# Designing a nanobody against an Acidithiobacillus DUF4878 protein

This site on the DUF4878 domain-containing protein from Acidithiobacillus poses a problem of mixed chemistry. Its helices and strands carry nonpolar side chains among acidic and basic ones, so a binder must cover greasy surface without stranding charges away from water.

Target sequence: MSKSFHWTAMMFMVLSMAGCASADHQSSPKAVATAYMRDVLHDKARSAIELTHGYAMATPKGQAELRHDADRREKRVAHKVAHDLSKDGGITKTTVDKVEKMGKNTAVTISITTGNGKVSKVVVFTSRHHGKWYCDYIL

Starting nanobody: QVQLQESGGGLVEAGGSLRLSCLGSGLDSDFDTMGWFRQAPGKEREFVASISRSGGITNYADSVKGRFTISRDNAKNTVYLQMSSLKPEDTAVYYCAGSDSVLYQVWGQGTQVTVSS

Modelled complex:
């Protein structure tokens, strides 16, 4: 009996906001992965895709299509994710557990703790292009 | 609605092989990235392997490189983990996971792999 693990944002407060102000979101694998997960967890799908290499390389038309797809996907799952997080007591902690090079990707493992004490793992796969780090995908 | 179902776990002697399968079903079960995690008793869940939709990008944890191979059959909506040269430390519950880049992570229920020495 498999269950979807869905997330909706409870803002991870203080340190993420300081990072946003510096525009260093793409300075390291840890920085870009943290910014990406903050955006995902706060239902900011458009901001999150802007941290991906695929978005950065797309034409203006391709970028518009990616934004539309992100909006559509978010609408489909947003209320279920919010409901599931509320049942778990919201997000109380987000930590970077590990940064590990994997060929052309650098994987950033992030633990998300909810109010009921559950810990979930997400791996953000990052890559460097022209001196900037991007999030390519998560798992 | 979306479900991932693992199969292929079991008991095997050290040095042996197993092939795990993960079947996706339901709307939006054709994830951009699919992969495997595992959890040994008393330990945190850890990443094992991942594969992109096209199959062209794969990643492996250092502990399984050269022994495990991930593959994907999109026509069957199935992801496989071929495990070879199994060691007792590979004993764990193996979970299939699927994710899109922005929204959504789904887990299977897990399948037990036990490697006896």
């Amino acid at each position: 009996m498999s269950k979807s693990f869905h997330w909706t944002a409870m803002m991870f407060m203080v340190l993420s906001m300081a990072g946003c102000a510096s525009a260093d979101h793409q300075s390291s694998p840890k920085a870009v992965a943290t910014a990406y997960m903050r955006d995902v967890l706060h239902d900011k799908a458009r901001s999150a895709i802007e941290l991906t290499h695929g978005y950065a390389m797309a034409t203006p038309k391709g970028q518009a299509e990616l934004r539309h797809d992100a909006d559509r996907r978010e609408k489909r799952v947003a209320h279920k994710v919010a409901h599931d997080l509320s049942k778990d007591g919201g997000i109380t902690k987000t930590t970077v557990d590990k940064v590990e090079k994997m060929g052309k990707n650098t994987a950033v493992t992030i633990s998300i703790t909810t109010g009921n004490g559950k810990v979930s793992k997400v791996v953000v796969f990052t890559s460097r292009h022209h001196g900037k780090w991007y999030c390519d995908y998560i798992l | 609605q979306v479900q991932l179902q693992e199969s292929g776990g079991g008991l095997v002697e050290a040095g042996g092989s197993l092939r795990l399968s993960c079947l996706g079903s339901g709307l939006d079960s054709d994830f951009d990235t699919m992969g495997w995690f595992r959890q040994a008793p008393g330990k945190e869940r850890e990443f094992v392997a991942s594969i992109s939709r096209s199959g062209g990008i794969t990643n492996y944890a250092d502990s399984v490189k050269g022994r495990f191979t991930i593959s994907r059959d999109n026509a069957k909506n199935t992801v496989y983990l071929q495990m070879s040269s199994l060691k007792p430390e590979d004993t764990a519950v193996y979970y299939c996971a699927g994710s899109d880049s922005v929204l959504y992570q789904v887990w299977g229920q897990g399948t037990q792999v036990t490697v006896s020495s």

All structures here are computed, and every effect on binding is an estimate that no experiment has checked. Residues are numbered sequentially along each chain, not by an antibody scheme. Mutations are always in the nanobody, whose binding loops are CDR1, CDR2 and CDR3. Each design is built on the best design so far and compared with it.

## Design 1

What does Gly35→Trp in CDR1 do to the starting nanobody?

Prediction: The calculation disfavors it, and the starting design stays. Gly35 only grazes target Leu139, while tryptophan brushes target Tyr137 and the nanobody docks differently. The large ring probably cannot be accommodated in the original arrangement.

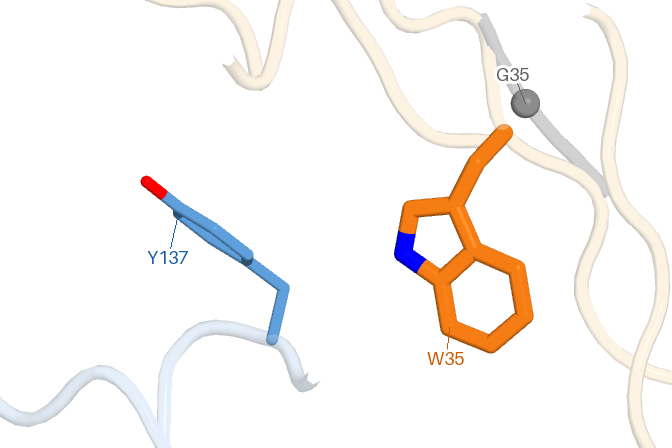
Gly35→Trp near target Tyr137, with the old binder laid onto the new pose, the old side chain gray, the new one orange and target residues blue. Here and below, any dashes link polar atoms that lie close in one sampled model; the discussion ignores those that don't recur across predictions.

## Design 2

How does Asn59→Arg in CDR2 fare?

Prediction: It is predicted to be tolerated, with no gain, and is not kept. Asparagine lies against target Met102 and Phe125 and hydrogen-bonds to Asn105 and Tyr137. Arginine gives up Met102 and Tyr137 but keeps Phe125, and both bonds to and rests against Asn105, apparently an even exchange.

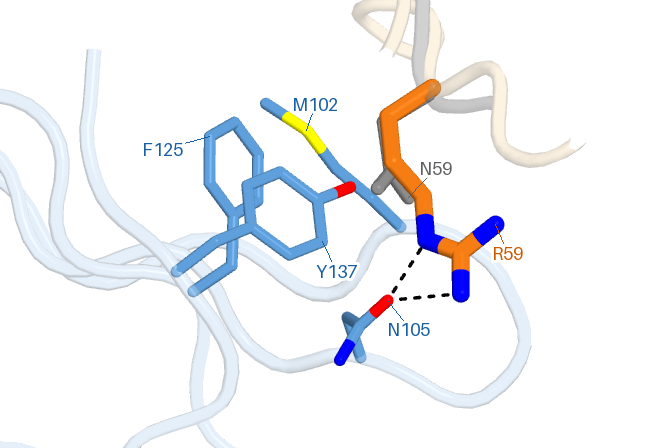
Asn59→Arg with target Met102, Asn105, Phe125 and Tyr137.

## Design 3

What follows from Thr33→Ala in CDR1?

Prediction: The mutation is predicted to be advantageous and is carried forward. Threonine contacts target Tyr137 and Leu139, whereas alanine keeps only Tyr137. Binder Ser50 gains packing and a hydrogen bond with that tyrosine, and binder Glu44 no longer sits near the like charge of target Asp97, although binder Phe47 loses some packing. The smaller side chain may let CDR2 settle around Tyr137.

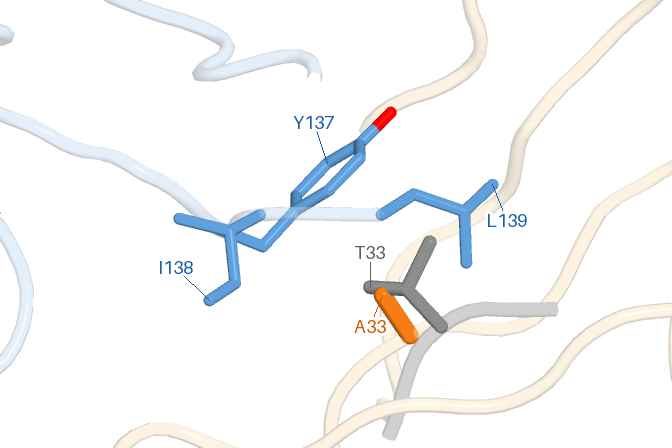
Thr33→Ala with target Tyr137, Ile138 and Leu139.

## Design 4

With Ala33 in place, what is the effect of Leu103→Ala in CDR3?

Prediction: It is predicted to be harmless but no improvement, so leucine stays. Leucine touches target Met37, Val40, Val122 and Ile138, while alanine reaches only Val40. Binder Ala97 gains contact with target Leu139, but the contacts do not fully explain why the lost packing costs so little.

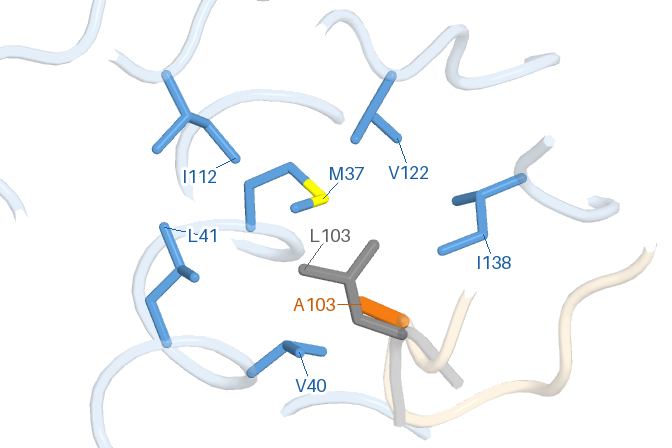
Leu103→Ala with target Met37, Val40, Val122 and Ile138.

## Design 5

How does the calculation judge Ser52→Asp in CDR2?

Prediction: It is neither favored nor disfavored, and serine stays. Either side chain rests against target Tyr137, and the added negative charge finds no new partner.

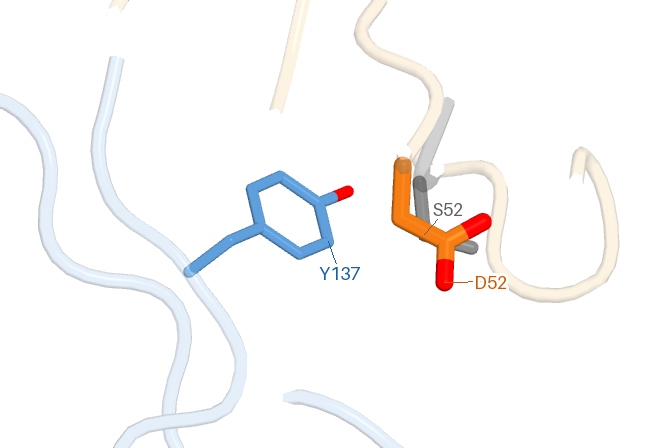
Ser52→Asp beside target Tyr137.

## Design 6

What happens when Asn59→Leu in CDR2 joins Ala97→Pro and Tyr104→Phe in CDR3?

Prediction: The set is predicted to be severely damaging and is dropped. The nanobody docks differently. Leu59 touches target Asn105 and Tyr137 but cannot make asparagine's hydrogen bonds to them. Pro97 loses alanine's faint contact with target Leu139, and the ring at 104 moves from target Val77 to Asp84 and Lys118. Proline may distort the base of CDR3, though its effect is not isolated.

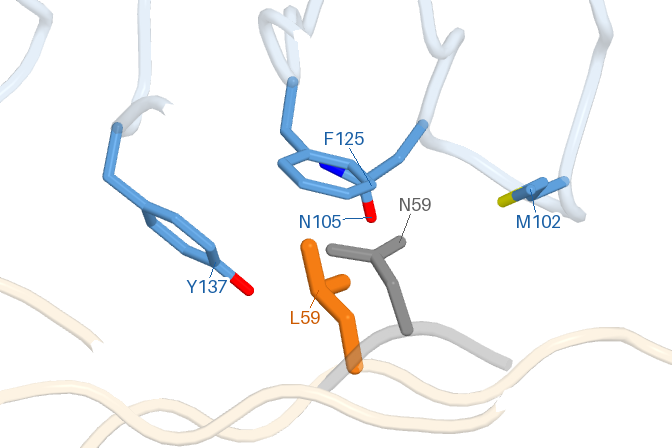
Asn59→Leu with target Met102, Asn105, Phe125 and Tyr137.

## Design 7

How do Asp32→Tyr in CDR1, Ser52→Asn in CDR2 and Ser99→Leu in CDR3 fare together?

Prediction: The calculation finds them neutral, and they are not kept. Tyr32 forfeits a salt bridge to target Arg73, Asn52 stays against target Tyr137, and Leu99 replaces a hydrogen bond to the backbone of target Ile138 with packing. As the nanobody shifts, new hydrogen bonds from its Tyr104 to target Asp84 and from its Gln105 to the backbone of target Lys121 may compensate.

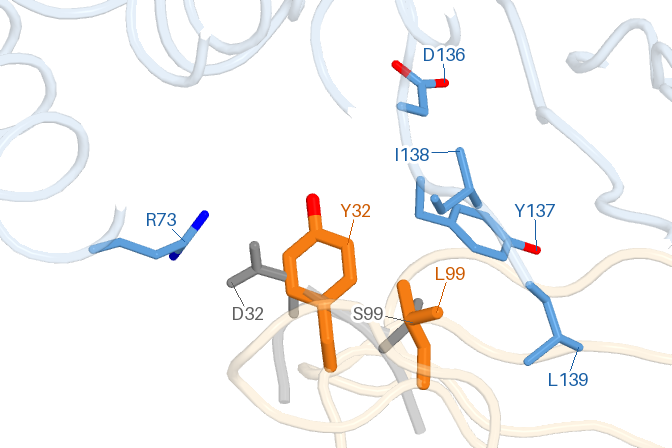
Ser99→Leu and Asp32→Tyr with target Arg73, Tyr137, Ile138 and Leu139.

## Design 8

What comes of Ala33→Phe in CDR1 with Ser101→Trp and Leu103→Ala in CDR3?

Prediction: This design is predicted to be harmful and is set aside. Phe33 still meets target Tyr137, Trp101 keeps a backbone hydrogen bond to target Tyr36 and adds Ile49, and Ala103 loses target Met37 and Val122. Binder Ser50 and Ser52 lose their packing against target Phe125 and Tyr137, respectively. Since Leu103→Ala alone is tolerated, suspicion falls on the added aromatic bulk.

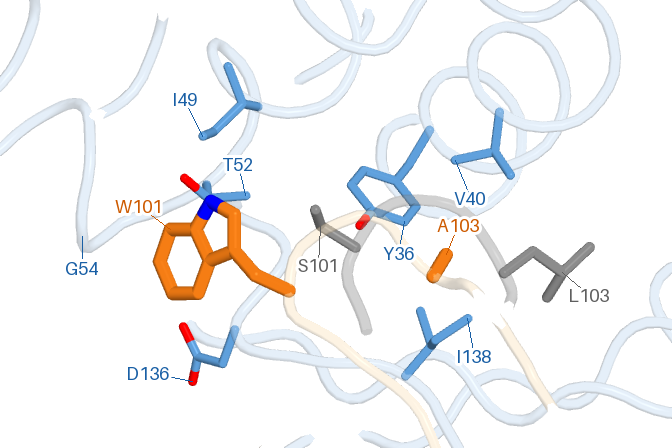
Leu103→Ala and Ser101→Trp with target Tyr36, Val40, Ile49 and Ile138.

## Design 9

What do Asp28→Thr in CDR1 and Ser99→Pro and Leu103→Phe in CDR3 bring?

Prediction: They are predicted to be tolerated, without benefit, and are not adopted. Thr28 loses the salt bridge to target Arg76, and Pro99 loses target Ile138 and Leu139. The nanobody shifts, placing Phe103 against a different nonpolar group, target Leu41, Leu85 and Ile112. New salt bridges from binder Asp30 to target Arg76 and binder Asp100 to target Lys80 may balance the losses.

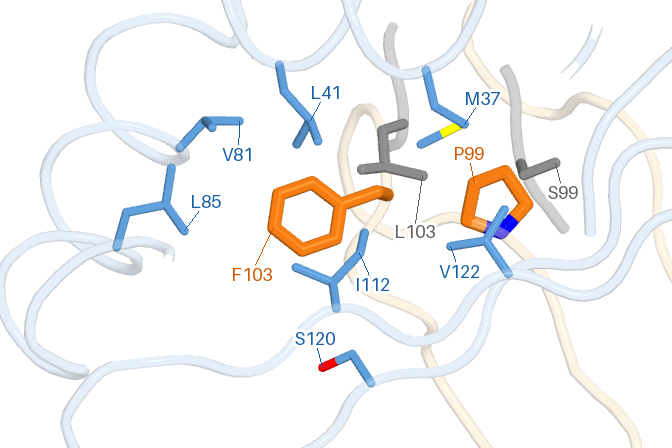
Leu103→Phe and Ser99→Pro with target Met37, Leu41, Leu85, Ile112 and Val122.

## Design 10

What is the outcome of Phe31→Ser and Met34→Val in CDR1 with Ser99→Arg in CDR3?

Prediction: The calculation favors this set, which becomes the best design so far. Before and after, position 31 has no lasting target contact and position 34 only skims target Leu139. Ser99 hydrogen-bonds to the backbone of target Ile138 and touches Leu139. Arg99 instead bonds to the backbone of target Lys121 and Leu139 while lying along Val122, Ile138 and Leu139.

The nanobody also shifts: its Asp30 takes over target Arg76 from its Asp28, and its Asp100 pairs with target Lys80. Arginine's long nonpolar stem and hydrogen-donating tip plausibly suit these strands, but the gain belongs to the mutations as a group.

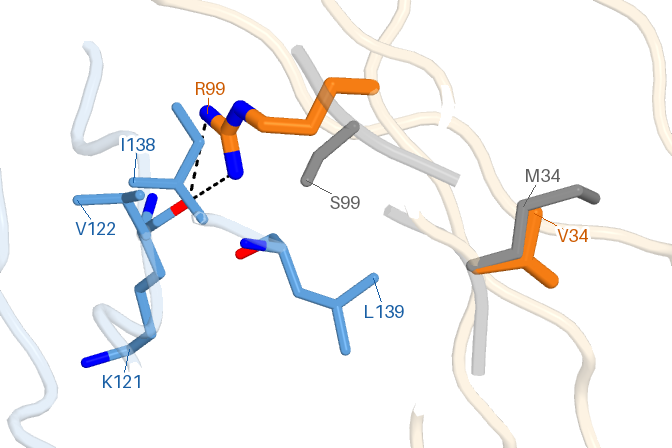
Ser99→Arg and Met34→Val with target Lys121, Val122, Ile138 and Leu139, the old binder laid onto the new pose.

## Design 11

On this new background, how do Asp30→Glu and Gly35→Ile in CDR1 and Ser101→Tyr in CDR3 fare?

Prediction: They are strongly disfavored by the calculation and discarded. Asp30 forms salt bridges with target Arg73 and Arg76 and touches Val77, whereas glutamate holds only Arg76. Ile35 presses against target Leu139, and Tyr101 adds target Val81 to serine's contacts with Lys80 and Asp84. Meanwhile CDR2 loses packing against target Phe125 and Tyr137, suggesting that the larger side chains disturb the wider fit.

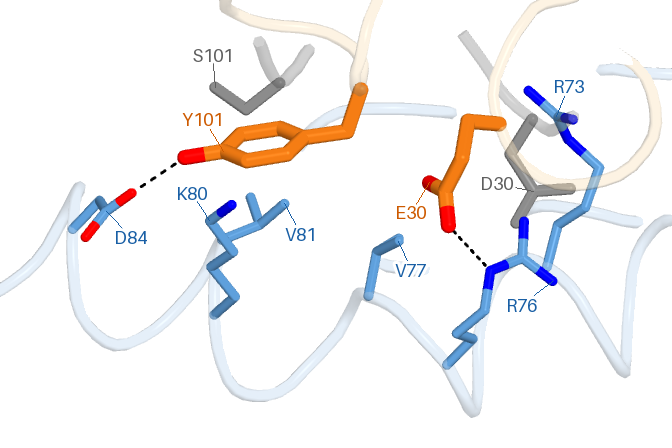
Asp30→Glu and Ser101→Tyr with target Arg73, Arg76, Val77, Lys80, Val81 and Asp84.

## Design 12

What does Tyr104→Leu in CDR3 do?

Prediction: The mutation is predicted to be damaging, so tyrosine stays. Tyrosine lies against target Asp84 and hydrogen-bonds to Asp88, while leucine finds no stable contact. Binder Asp100, Ser101 and Leu103 also lose contacts with that helix. The ring and its hydroxyl appear to help hold the loop in place.

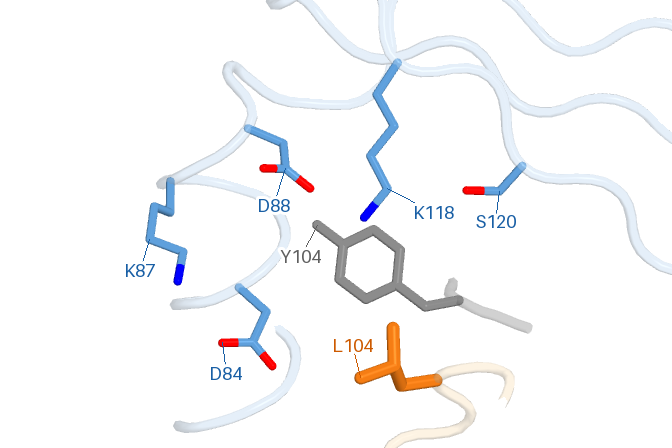
Tyr104→Leu with target Asp84, Lys87, Asp88 and Lys118.

## Design 13

What results from Asp30→Glu in CDR1 with Asp100→Trp and Ser101→Gln in CDR3?

Prediction: A harmful effect is predicted, and none is kept. Glu30 again retains target Arg76 but loses Arg73 and Val77. Trp100 reduces a salt bridge with target Lys80 to a glancing touch, and Gln101 keeps the hydrogen bond to target Asp84 but loses Lys80. Poorer charge pairing is a likely cause, though the mutations are not separated.

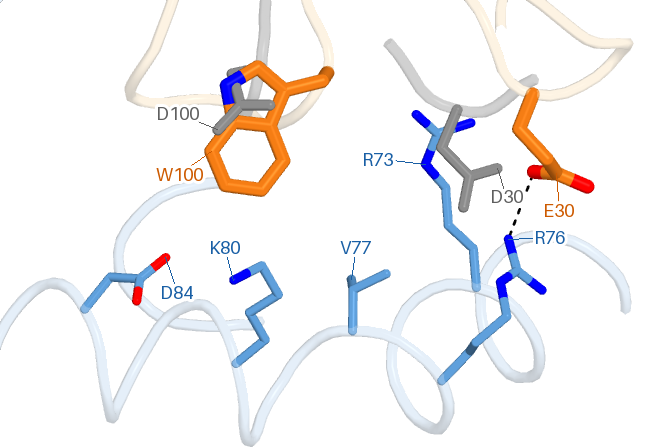
Asp30→Glu and Asp100→Trp with target Arg73, Arg76, Val77 and Lys80.

## Design 14

How does the design respond to Asp28→Tyr and Gly35→Thr in CDR1 with Ser101→Gly in CDR3?

Prediction: The set is predicted to be harmless, without displacing the best design so far. Tyr28 loses only a marginal contact with target Arg76. Thr35 gains packing against target Leu139, while Gly101 gives up the hydrogen bond to target Asp84 and most contact with Lys80. CDR2 trades some contacts with target Phe125 and Tyr137 for others with Met102, Gly103 and Lys104, so gains and losses may cancel.

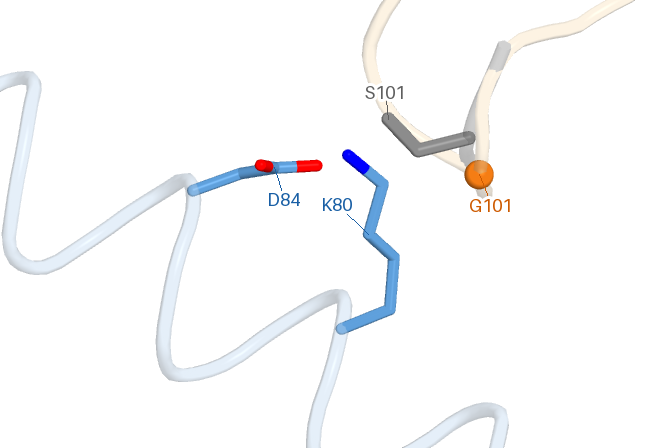
Ser101→Gly with target Lys80 and Asp84.

## Design 15

What happens with Ser50→Met, Ile57→Ala and Asn59→Leu, all in CDR2?

Prediction: The calculation shows no clear preference, and the earlier residues stay. Met50 loses serine's hydrogen bond to target Tyr137 but reaches Leu139. Ala57 keeps target Tyr137 and loses Asp136, while Leu59 rests against target Asn105 and Phe125 without hydrogen bonds. Added nonpolar contact, including binder Phe37 against target Val123, may offset the polar losses.

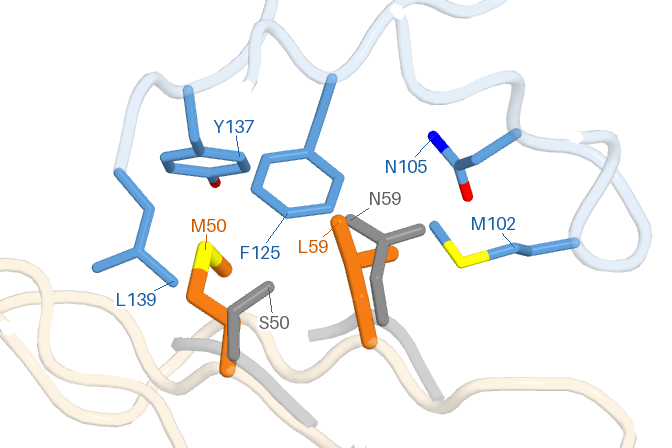
Ser50→Met and Asn59→Leu with target Asn105, Phe125, Tyr137 and Leu139.

## Design 16

What is the effect of Ser31→Ile in CDR1, Ile51→Phe in CDR2 and Ser101→Asn in CDR3?

Prediction: The combination is disfavored by the calculation and left behind. Ile31 gains only a faint touch on target Arg73, and position 51 remains at the fringe of target Tyr137. Asn101 still bonds to target Asp84 but no longer lies against Lys80, and binder Leu103 loses Asp84. A looser CDR3 fit or crowding within the nanobody could be responsible, but the contacts do not settle it.

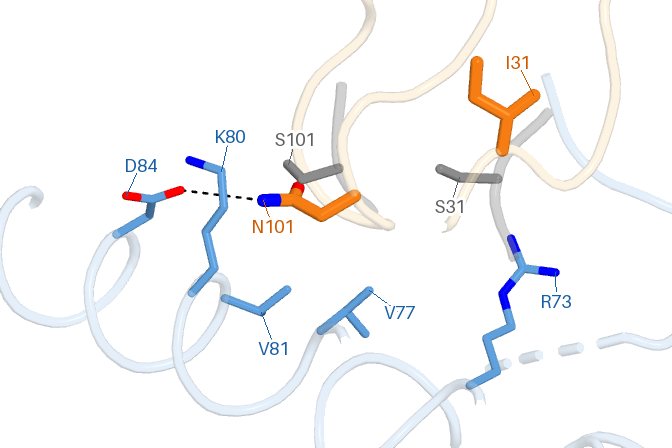
Ser101→Asn and Ser31→Ile with target Arg73, Lys80 and Asp84.

## Design 17

How does Ala97→Trp in CDR3 fare?

Prediction: It is predicted to be very harmful, and alanine stays. Tryptophan makes fuller contact with target Leu139, which alanine scarcely reaches, so the contacts do not explain the result. The base of CDR3 may lack room for so large a ring.

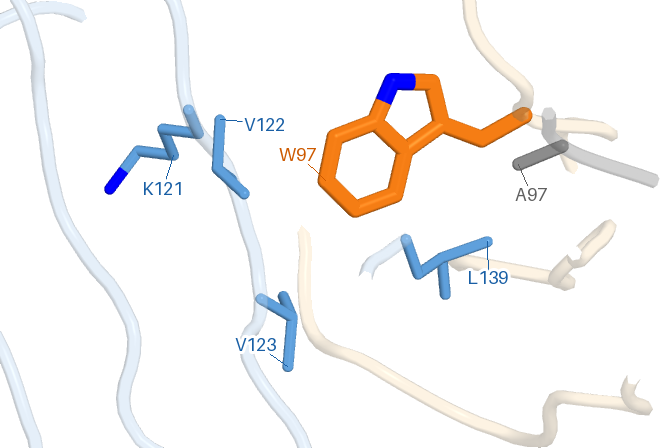
Ala97→Trp with target Lys121, Val122, Val123 and Leu139.

## What the target wants from a binder

The best design overall is design 10, which carries Phe31→Ser, Thr33→Ala, Met34→Val and Ser99→Arg. The calculation strongly favors it over the start and models its interface with confidence.

Final nanobody: QVQLQESGGGLVEAGGSLRLSCLGSGLDSDSDAVGWFRQAPGKEREFVASISRSGGITNYADSVKGRFTISRDNAKNTVYLQMSSLKPEDTAVYYCAGRDSVLYQVWGQGTQVTVSS

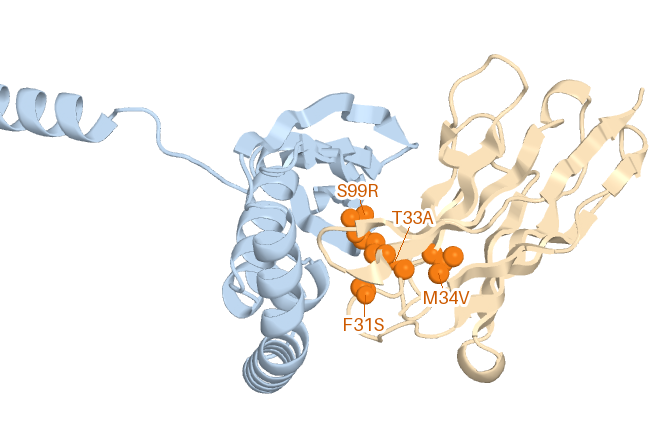
The whole final complex, with the target pale blue, the binder pale orange and side chains that differ from the start as orange spheres.

On the target's strands, the predictions favor close cover of Phe125, Tyr137 and Leu139. The binder supplies a small alanine at 33, the aromatic framework residues Phe37 and Phe47, and CDR2 positions 50, 52, 57 and 59, which accept several substitutions without gain. Binder Arg99 combines packing with hydrogen bonds to the target backbone, though its benefit is seen only alongside Ser31 and Val34.

Along the charged helix, the predictions favor matched polar partners: binder Asp30 for target Arg73 and Arg76, binder Asp100 for target Lys80, a small residue such as binder Ser101 near target Asp84, and binder Tyr104 for target Asp88. Of these, only Tyr104 is tested alone. Binder Val102 and Leu103 cover nearby nonpolar surface, although alanine at 103 is tolerated on an earlier background.

The predictions argue against tryptophan at binder position 35 or 97 and leucine at 104. Glutamate at 30, isoleucine at 35, proline at 97 and residues larger than serine at 101 also deserve caution, though the evidence comes only from combinations. Overall, the calculation favors keeping binder positions 33, 35 and 97 small while preserving the polar pairings along the helix.